Minibinder variants against a DUF3806 domain-containing protein

The target is a DUF3806 domain-containing protein from Bacillota.

Target sequence: MSIIARELTKAEEAEIIHLKEEGEVMLQTDGTPEERVAKIAEYIKNTSPDLDLAEELGYVLGSLYGEAVREKYNWKWLFVSENDLEGYAITSKDHGYTFMVHDYFMQVIVQNKPDNSMVLFELMTDMTGNRNGFRMIG

Starting binder sequence: SKQKKLIDVMDKVMENPSMNVEDTEKQAKEYLKEAGIDPEDVEITIKEAPREDPDAPPRIELFRLSLFD

This is the structural model for those sequences.
């Protein structure tokens, strides 16, 4: 079983930006990366999202979050494929750390598990390059 | 925080990515216990890169630690 990672196409990048903008409208936030992440965490904590919308919310919240990571830490988007699991990830510059943010928020909603996204965002300051394989966070 | 400890464990284990999956998991659990984290509270995912040369050492290509709760 091998991991495949590729850069996004221009169309995929545009869709990520569109989803990020939808998140900004939904959460009424267009501030700093830190403010946007805090609004996501507040939404998760204070809302009982409709499970029928979990996939859609995963894309919206994940894109908003991942764009905040890209803007603050200069991480980059990759499309990651591993066996039967595939999706978009925000990845540290040296590819040492990888976060499948869409899947993460979908699972937080569907499985009602604790949201650690703010703590992880703060820890990214210390997630600097070791290139031995993918360390998947989240 | 527990997330910081998980990141530290991941980094420590991956200093030696040449162990097989079983030994990598065992070492991860030992480091989790040393950090005060019950391994039963952590989902551990480890994938080994395919080996073209059967005599080559194993190489871990993906390592993830995730809290269940």
């Amino acid at each position: 079983m091998s991991i495949i990672a590729r850069e996004l196409t221009k169309a995929e990048e545009a869709e990520i930006i569109h989803l990020k903008e939808e998140g900004e409208v939904m959460l009424q936030t267009d501030g700093t990366p830190e403010e946007r992440v805090a609004k996501i965490a507040e939404y998760i904590k204070n809302t009982s999202p409709d499970l029928d919308l979990a996939e859609e919310l995963g894309y919206v919240l994940g894109s908003l979050y991942g764009e905040a990571v890209r803007e603050k830490y200069n991480w980059k988007w990759l499309f990651v494929s591993e066996n039967d699991l595939e999706g978009y990830a925000i990845t540290s510059k040296d590819h040492g750390y990888t976060f499948m943010v869409h899947d993460y928020f979908m699972q937080v909603i569907v499985q009602n598990k604790p949201d650690n996204s703010m703590v992880l965002f703060e820890l990214m300051t210390d997630m600097t390059g070791n290139r031995n394989g993918f360390r998947m966070i989240g | 925080s527990k997330q910081k400890k998980l990141i530290d464990v991941m980094d420590k284990v991956m200093e030696n990515p040449s162990m097989n999956v079983e030994d990598t998991e065992k070492q991860a659990k030992e480091y989790l216990k040393e950090a005060g984290i019950d391994p039963e509270d952590v989902e551990i995912t480890i994938k080994e890169a395919p080996r073209e040369d059967p005599d080559a050492p194993p190489r871990i290509e993906l390592f993830r630690l995730s809290l269940f709760d």

All structures and outcomes here are computed predictions, and none has been confirmed by experiment.

Design 1, P50Q/E61R, appears detrimental to predicted binding. In the parent, here the starting binder, loop residue P50 rests against target M1 and S2. E61, in the second strand, contacts target S2 and I3 and pairs its backbone with that of F134. The variant cannot be placed reliably on the target, and either the more flexible loop or the reversed charge could be responsible.

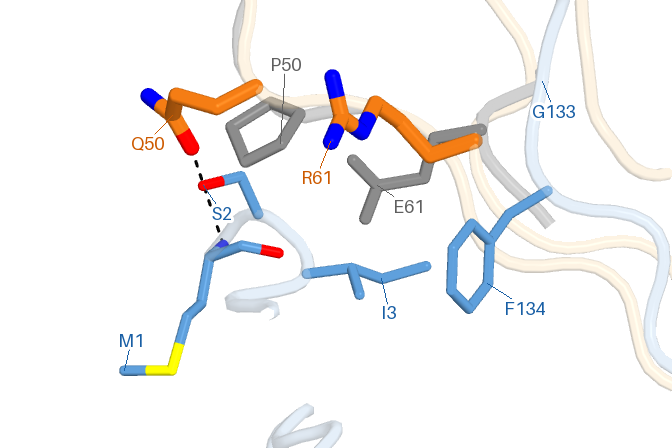
P50Q/E61R near target M1, S2, I3 and F134, with old side chains in gray, new ones in orange and target residues in blue. In every panel, a dashed line is a polar contact in that particular model; the description keeps to bonds found in a majority of the models.

Design 2 is Q3S, computed against the parent; the outcome is strongly negative for binding. Q3, in the binder's first helix, lies against target N116, V119 and L120. Serine is probably too short to span that patch, and no dependable binding mode emerges.

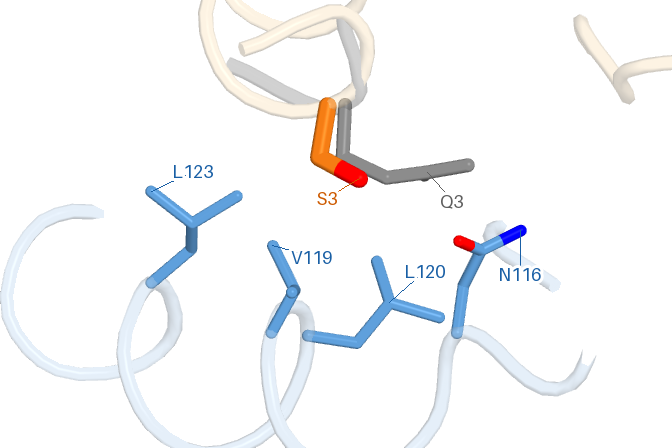
Q3S on the parent's pose, with target N116, V119, L120 and L123.

In design 3, predicted binding with P17Q stays about level. The loop proline touches target N132, whereas glutamine finds no lasting partner, so that contact seems to contribute little. The parent is kept.

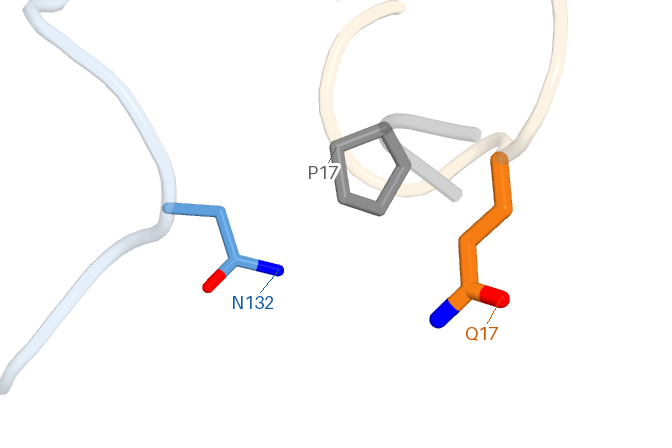
P17Q beside target N132.

In design 4, P50E leaves modelled target engagement comparable to the parent's. Glutamate keeps the contact with target M1 and loses the one with S2, and it is not carried forward. Proline is apparently dispensable here, which casts suspicion on E61R in design 1, although glutamine need not behave like glutamate.

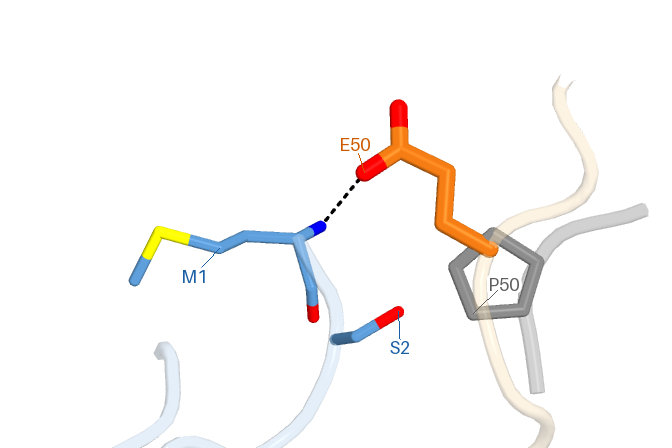
P50E beside target M1 and S2.

Design 5, M10R/P17I, appears highly detrimental to predicted binding. The parent's M10, in the first helix, leans on target R135 while P17 meets target N132; the variant has no trustworthy placement. An arginine next to R135 could be repelled, but a cost from the loop mutation cannot be excluded.

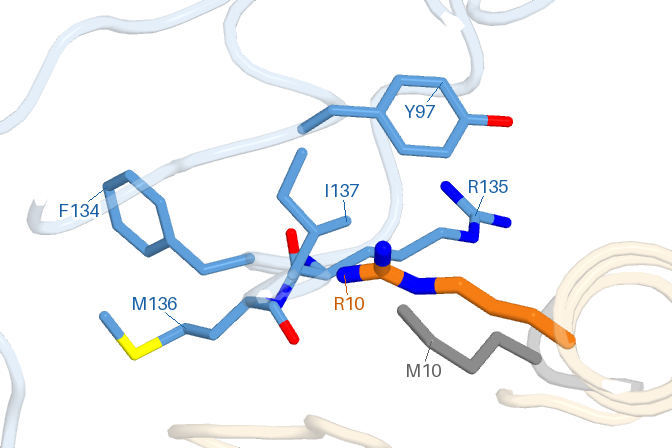
M10R on the parent's pose, with target Y97, R135 and M136.

For design 6, D11E/E61D, the computed outcome is strongly negative for binding. In the parent, helix residue D11 hydrogen bonds to target Y97 and forms a salt bridge with R135, and E61 hydrogen bonds to the backbone of target I3. Both mutations preserve charge, yet the complex becomes uncertain, suggesting that side-chain length matters at one or both positions.

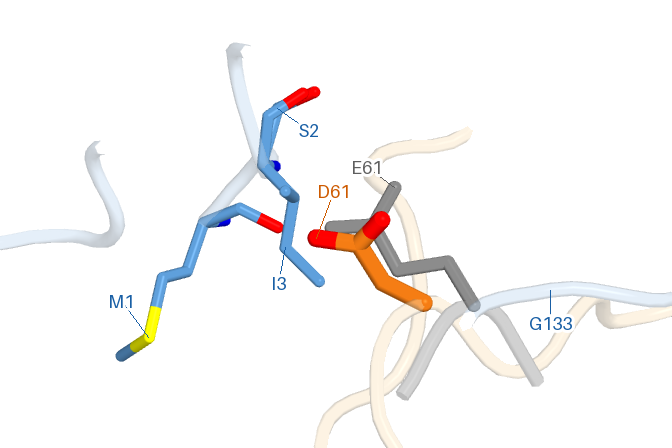
E61D on the parent's pose, with target M1, S2, I3 and G133.

In design 7, predicted binding with F63I rises sharply. This second-strand position keeps its backbone hydrogen bonds to target F134 and M136, and isoleucine adds packing against R135 between them. Beta-branched residues favor extended backbones, so isoleucine may steady the strand pairing while fitting better than the aromatic ring. Elsewhere, binder E15 gains a salt bridge to target R131. This design becomes the parent.

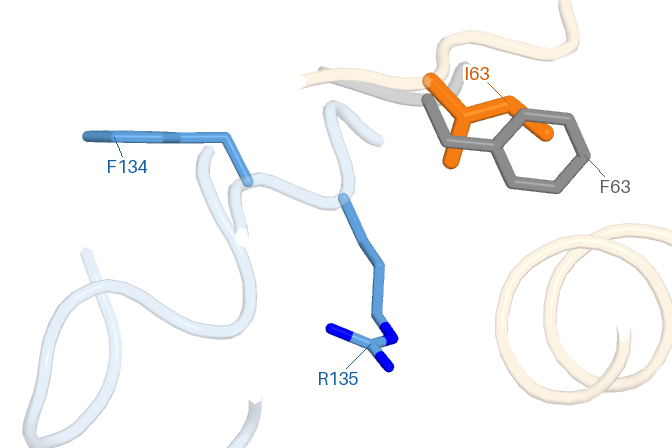
F63I beside target F134 and R135.

In design 8, P50I/R64V greatly reduces modelled target engagement. In the new parent, P50 still meets target M1 and S2. R64, in the second strand, forms a salt bridge with target D103 and lies against M136, though it also sits near the positive K113. The variant is not docked with confidence. Valine cannot make that salt bridge, a plausible cost that is not separated from the effect of P50I.

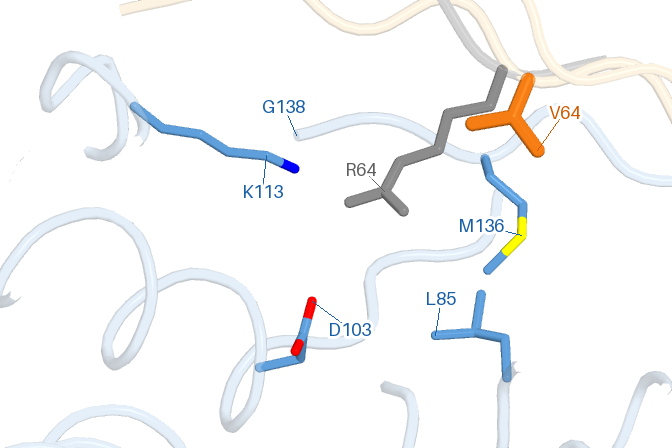
R64V on the parent's pose, with target D103, K113 and M136.

Design 9, Q3M/L65P, appears very harmful to predicted binding. Methionine removes the amide of Q3 beside target N116, V119 and L120. L65 only grazes target M136, but proline lacks a backbone NH and could distort the second strand. With no reliable structure for the variant, both explanations remain open.

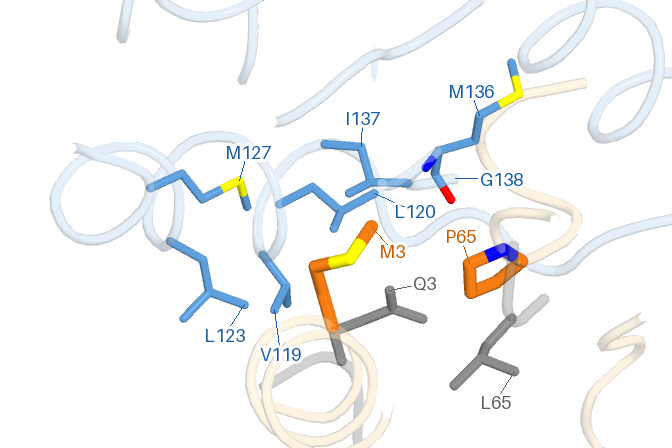
Q3M/L65P on the parent's pose, with target V119, L120 and M136.

Design 10 is L62I/L65K, computed against the parent; the outcome is heavily negative for binding. Binder L62 nestles among target I3, F134 and M136, where a differently branched isomer may fit poorly. L65K also puts a charge near target M136. The variant's position is unresolved, and neither mutation can be singled out.

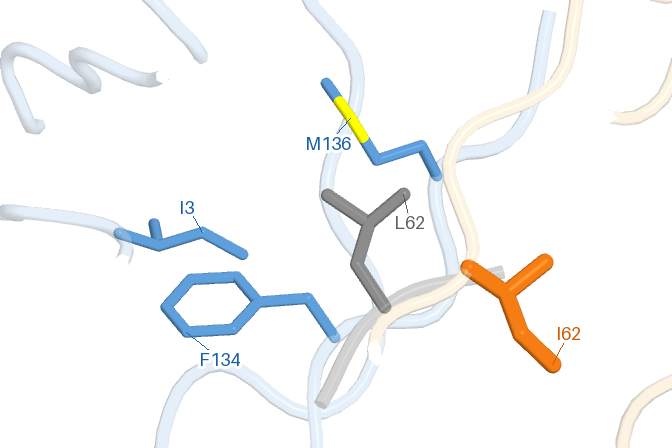
L62I on the parent's pose, with target I3, F134 and M136.

In design 11, predicted binding with K4E drops steeply. K4, in the first helix, lies against target L123, presumably through its long hydrocarbon stem. Glutamate offers less nonpolar surface and brings a negative charge toward an overall acidic target, which may explain why no convincing complex is found.

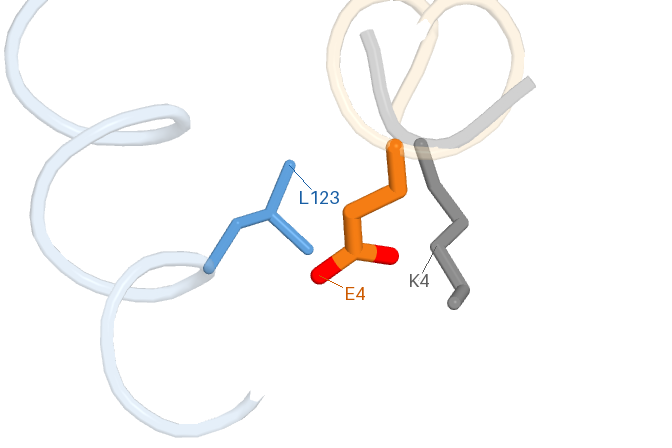
K4E on the parent's pose, with target L123.

In design 12, R64K leaves modelled target engagement far below the parent's. Arginine reaches target D103 and M136, whereas the lysine variant has no well-defined placement. Positive charge alone is evidently insufficient; the reach and hydrogen-bonding geometry of the guanidinium group may be needed.

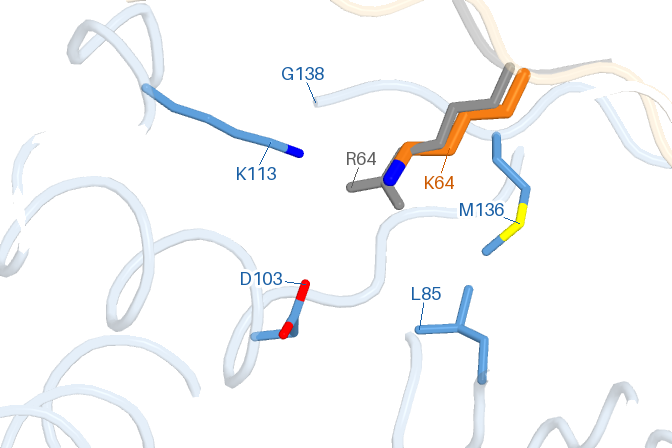
R64K on the parent's pose, with target D103, K113, M136 and G138.

Design 13, M10K/D69N, appears highly detrimental to predicted binding. In the parent, M10 contacts target R135 and the C-terminal D69 touches target K113 and P114; the variant's contacts cannot be assigned. As in design 5, a positive charge is introduced next to R135, making repulsion a reasonable but unisolated explanation.

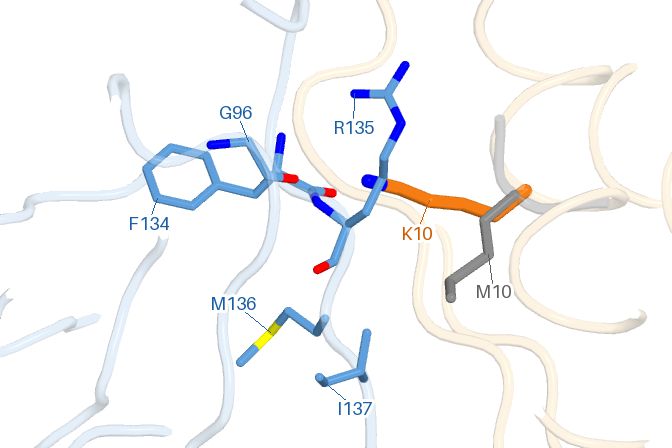
M10K on the parent's pose, with target F134, R135 and M136.

For design 14, N20S/R64K, the computed outcome is strongly negative for binding. Loop residue N20 has no persistent contact with the target, and the variant yields no credible binding mode. R64K alone is already very costly, so losing the arginine at target D103 and M136 could account for the result.

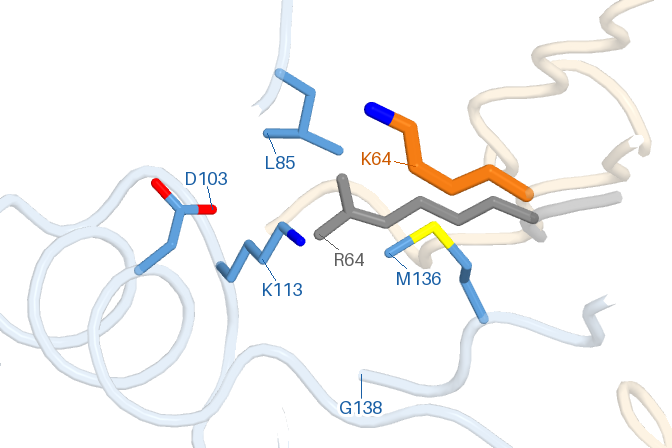
R64K on the parent's pose, with target L85, D103, K113 and M136.

In design 15, predicted binding with K4F/R64W falls sharply. Aromatic rings replace two flexible, positive side chains, one at target L123 and the other at D103 and M136. The resulting complex is too uncertain to interpret, and added bulk or lost charge at either site could contribute.

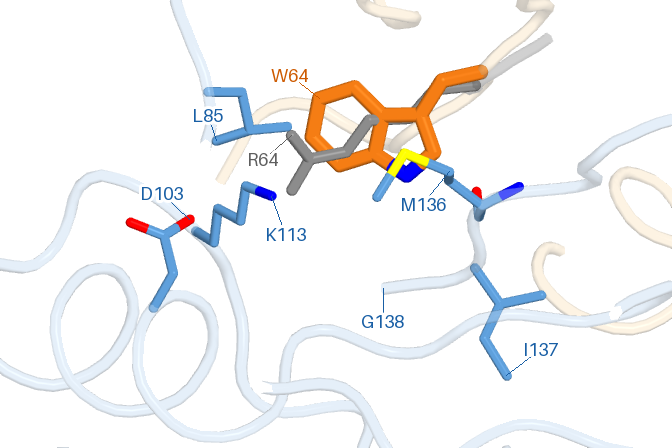
R64W on the parent's pose, with target D103, K113 and M136.

In design 16, S1F greatly reduces modelled target engagement. The binder's N-terminal serine brushes target V119 and L123, and phenylalanine brushes only V119. So small a change in contacts does not explain so large a loss.

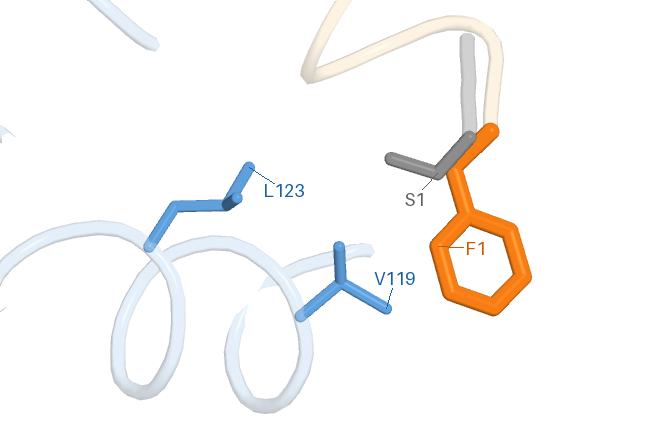
S1F beside target V119 and L123.

Design 17, R64W, appears very harmful to predicted binding. Tryptophan could in principle cover target M136, but it cannot replace the salt bridge to D103, and the variant is not reliably positioned. Together with the lysine result, this suggests that the site depends on both the shape and the charge of arginine.

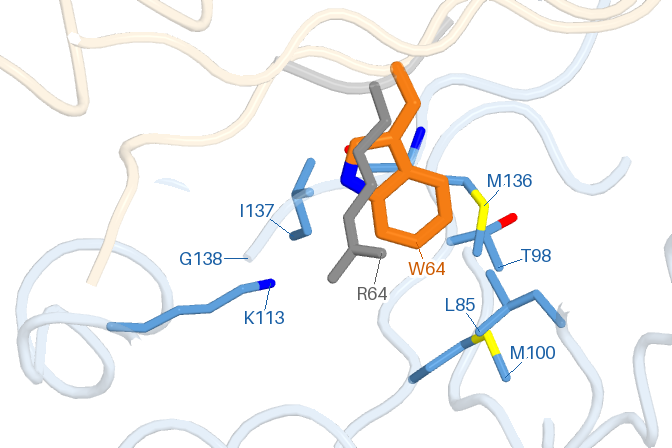
R64W on the parent's pose, with target L85, M100, K113 and M136.

Design 18 is V9I/D69N, computed against the parent; the outcome is positive for binding. Neither valine nor isoleucine at helix position 9 holds a contact with the target. N69 still touches target K113 and P114, and now also lies against Q111 and N112, hydrogen bonding to the backbone of each. Its amide can donate a hydrogen bond where aspartate's side chain cannot, which may suit this loop. Binder L67 gains contact with target P114, while L62 loses contact with target M136. The contacts point toward D69N, but V9I may help within the binder, and neither is tested alone. Both are carried forward.

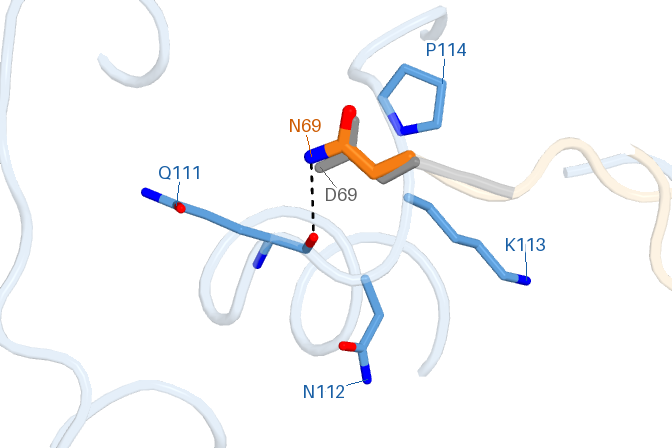
D69N beside target Q111, N112, K113 and P114.

The best design overall is design 18, which carries V9I/F63I/D69N and is predicted to bind far better than the start, with a confidently modelled interface.

Final binder sequence: SKQKKLIDIMDKVMENPSMNVEDTEKQAKEYLKEAGIDPEDVEITIKEAPREDPDAPPRIELIRLSLFN

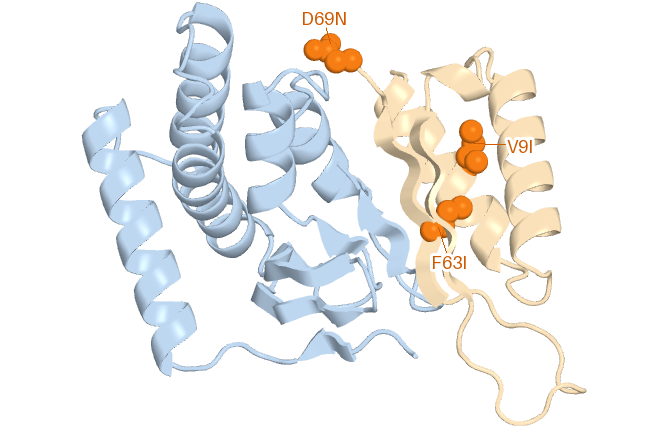
The whole final complex, with the target in pale blue, the binder in pale orange and the V9I/F63I/D69N side chains as orange spheres.

The predictions favor a binder that pairs a strand with target F134 and M136 and lays a helix alongside. On the strand, they prefer isoleucine to phenylalanine at 63, against target R135, and arginine to lysine or tryptophan at 64. In the final model, R64 contacts target M136 and the G138 backbone without the D103 salt bridge, so its value probably goes beyond that charge pair. The favored design also keeps E61 against target S2 and I3, and the hydrophobic L62 against I3 and F134, though both are varied only in double mutants.

On the helix, the predictions favor glutamine at 3 and lysine at 4, long side chains that together reach target N116, V119, L120 and L123. Paired mutations also suggest keeping the neutral M10 and the short, acidic D11 at target R135. At the C terminus, asparagine at 69, accompanied by I9, suits the target loop from Q111 to P114. Binder loop positions 17 and 50 tolerate glutamine and glutamate, respectively. The changes to avoid are a short side chain at 3, an acid at 4, a bulky ring at 1 and replacement of R64, and, less certainly, a positive charge at 10 or 61 or a proline in the pairing strand.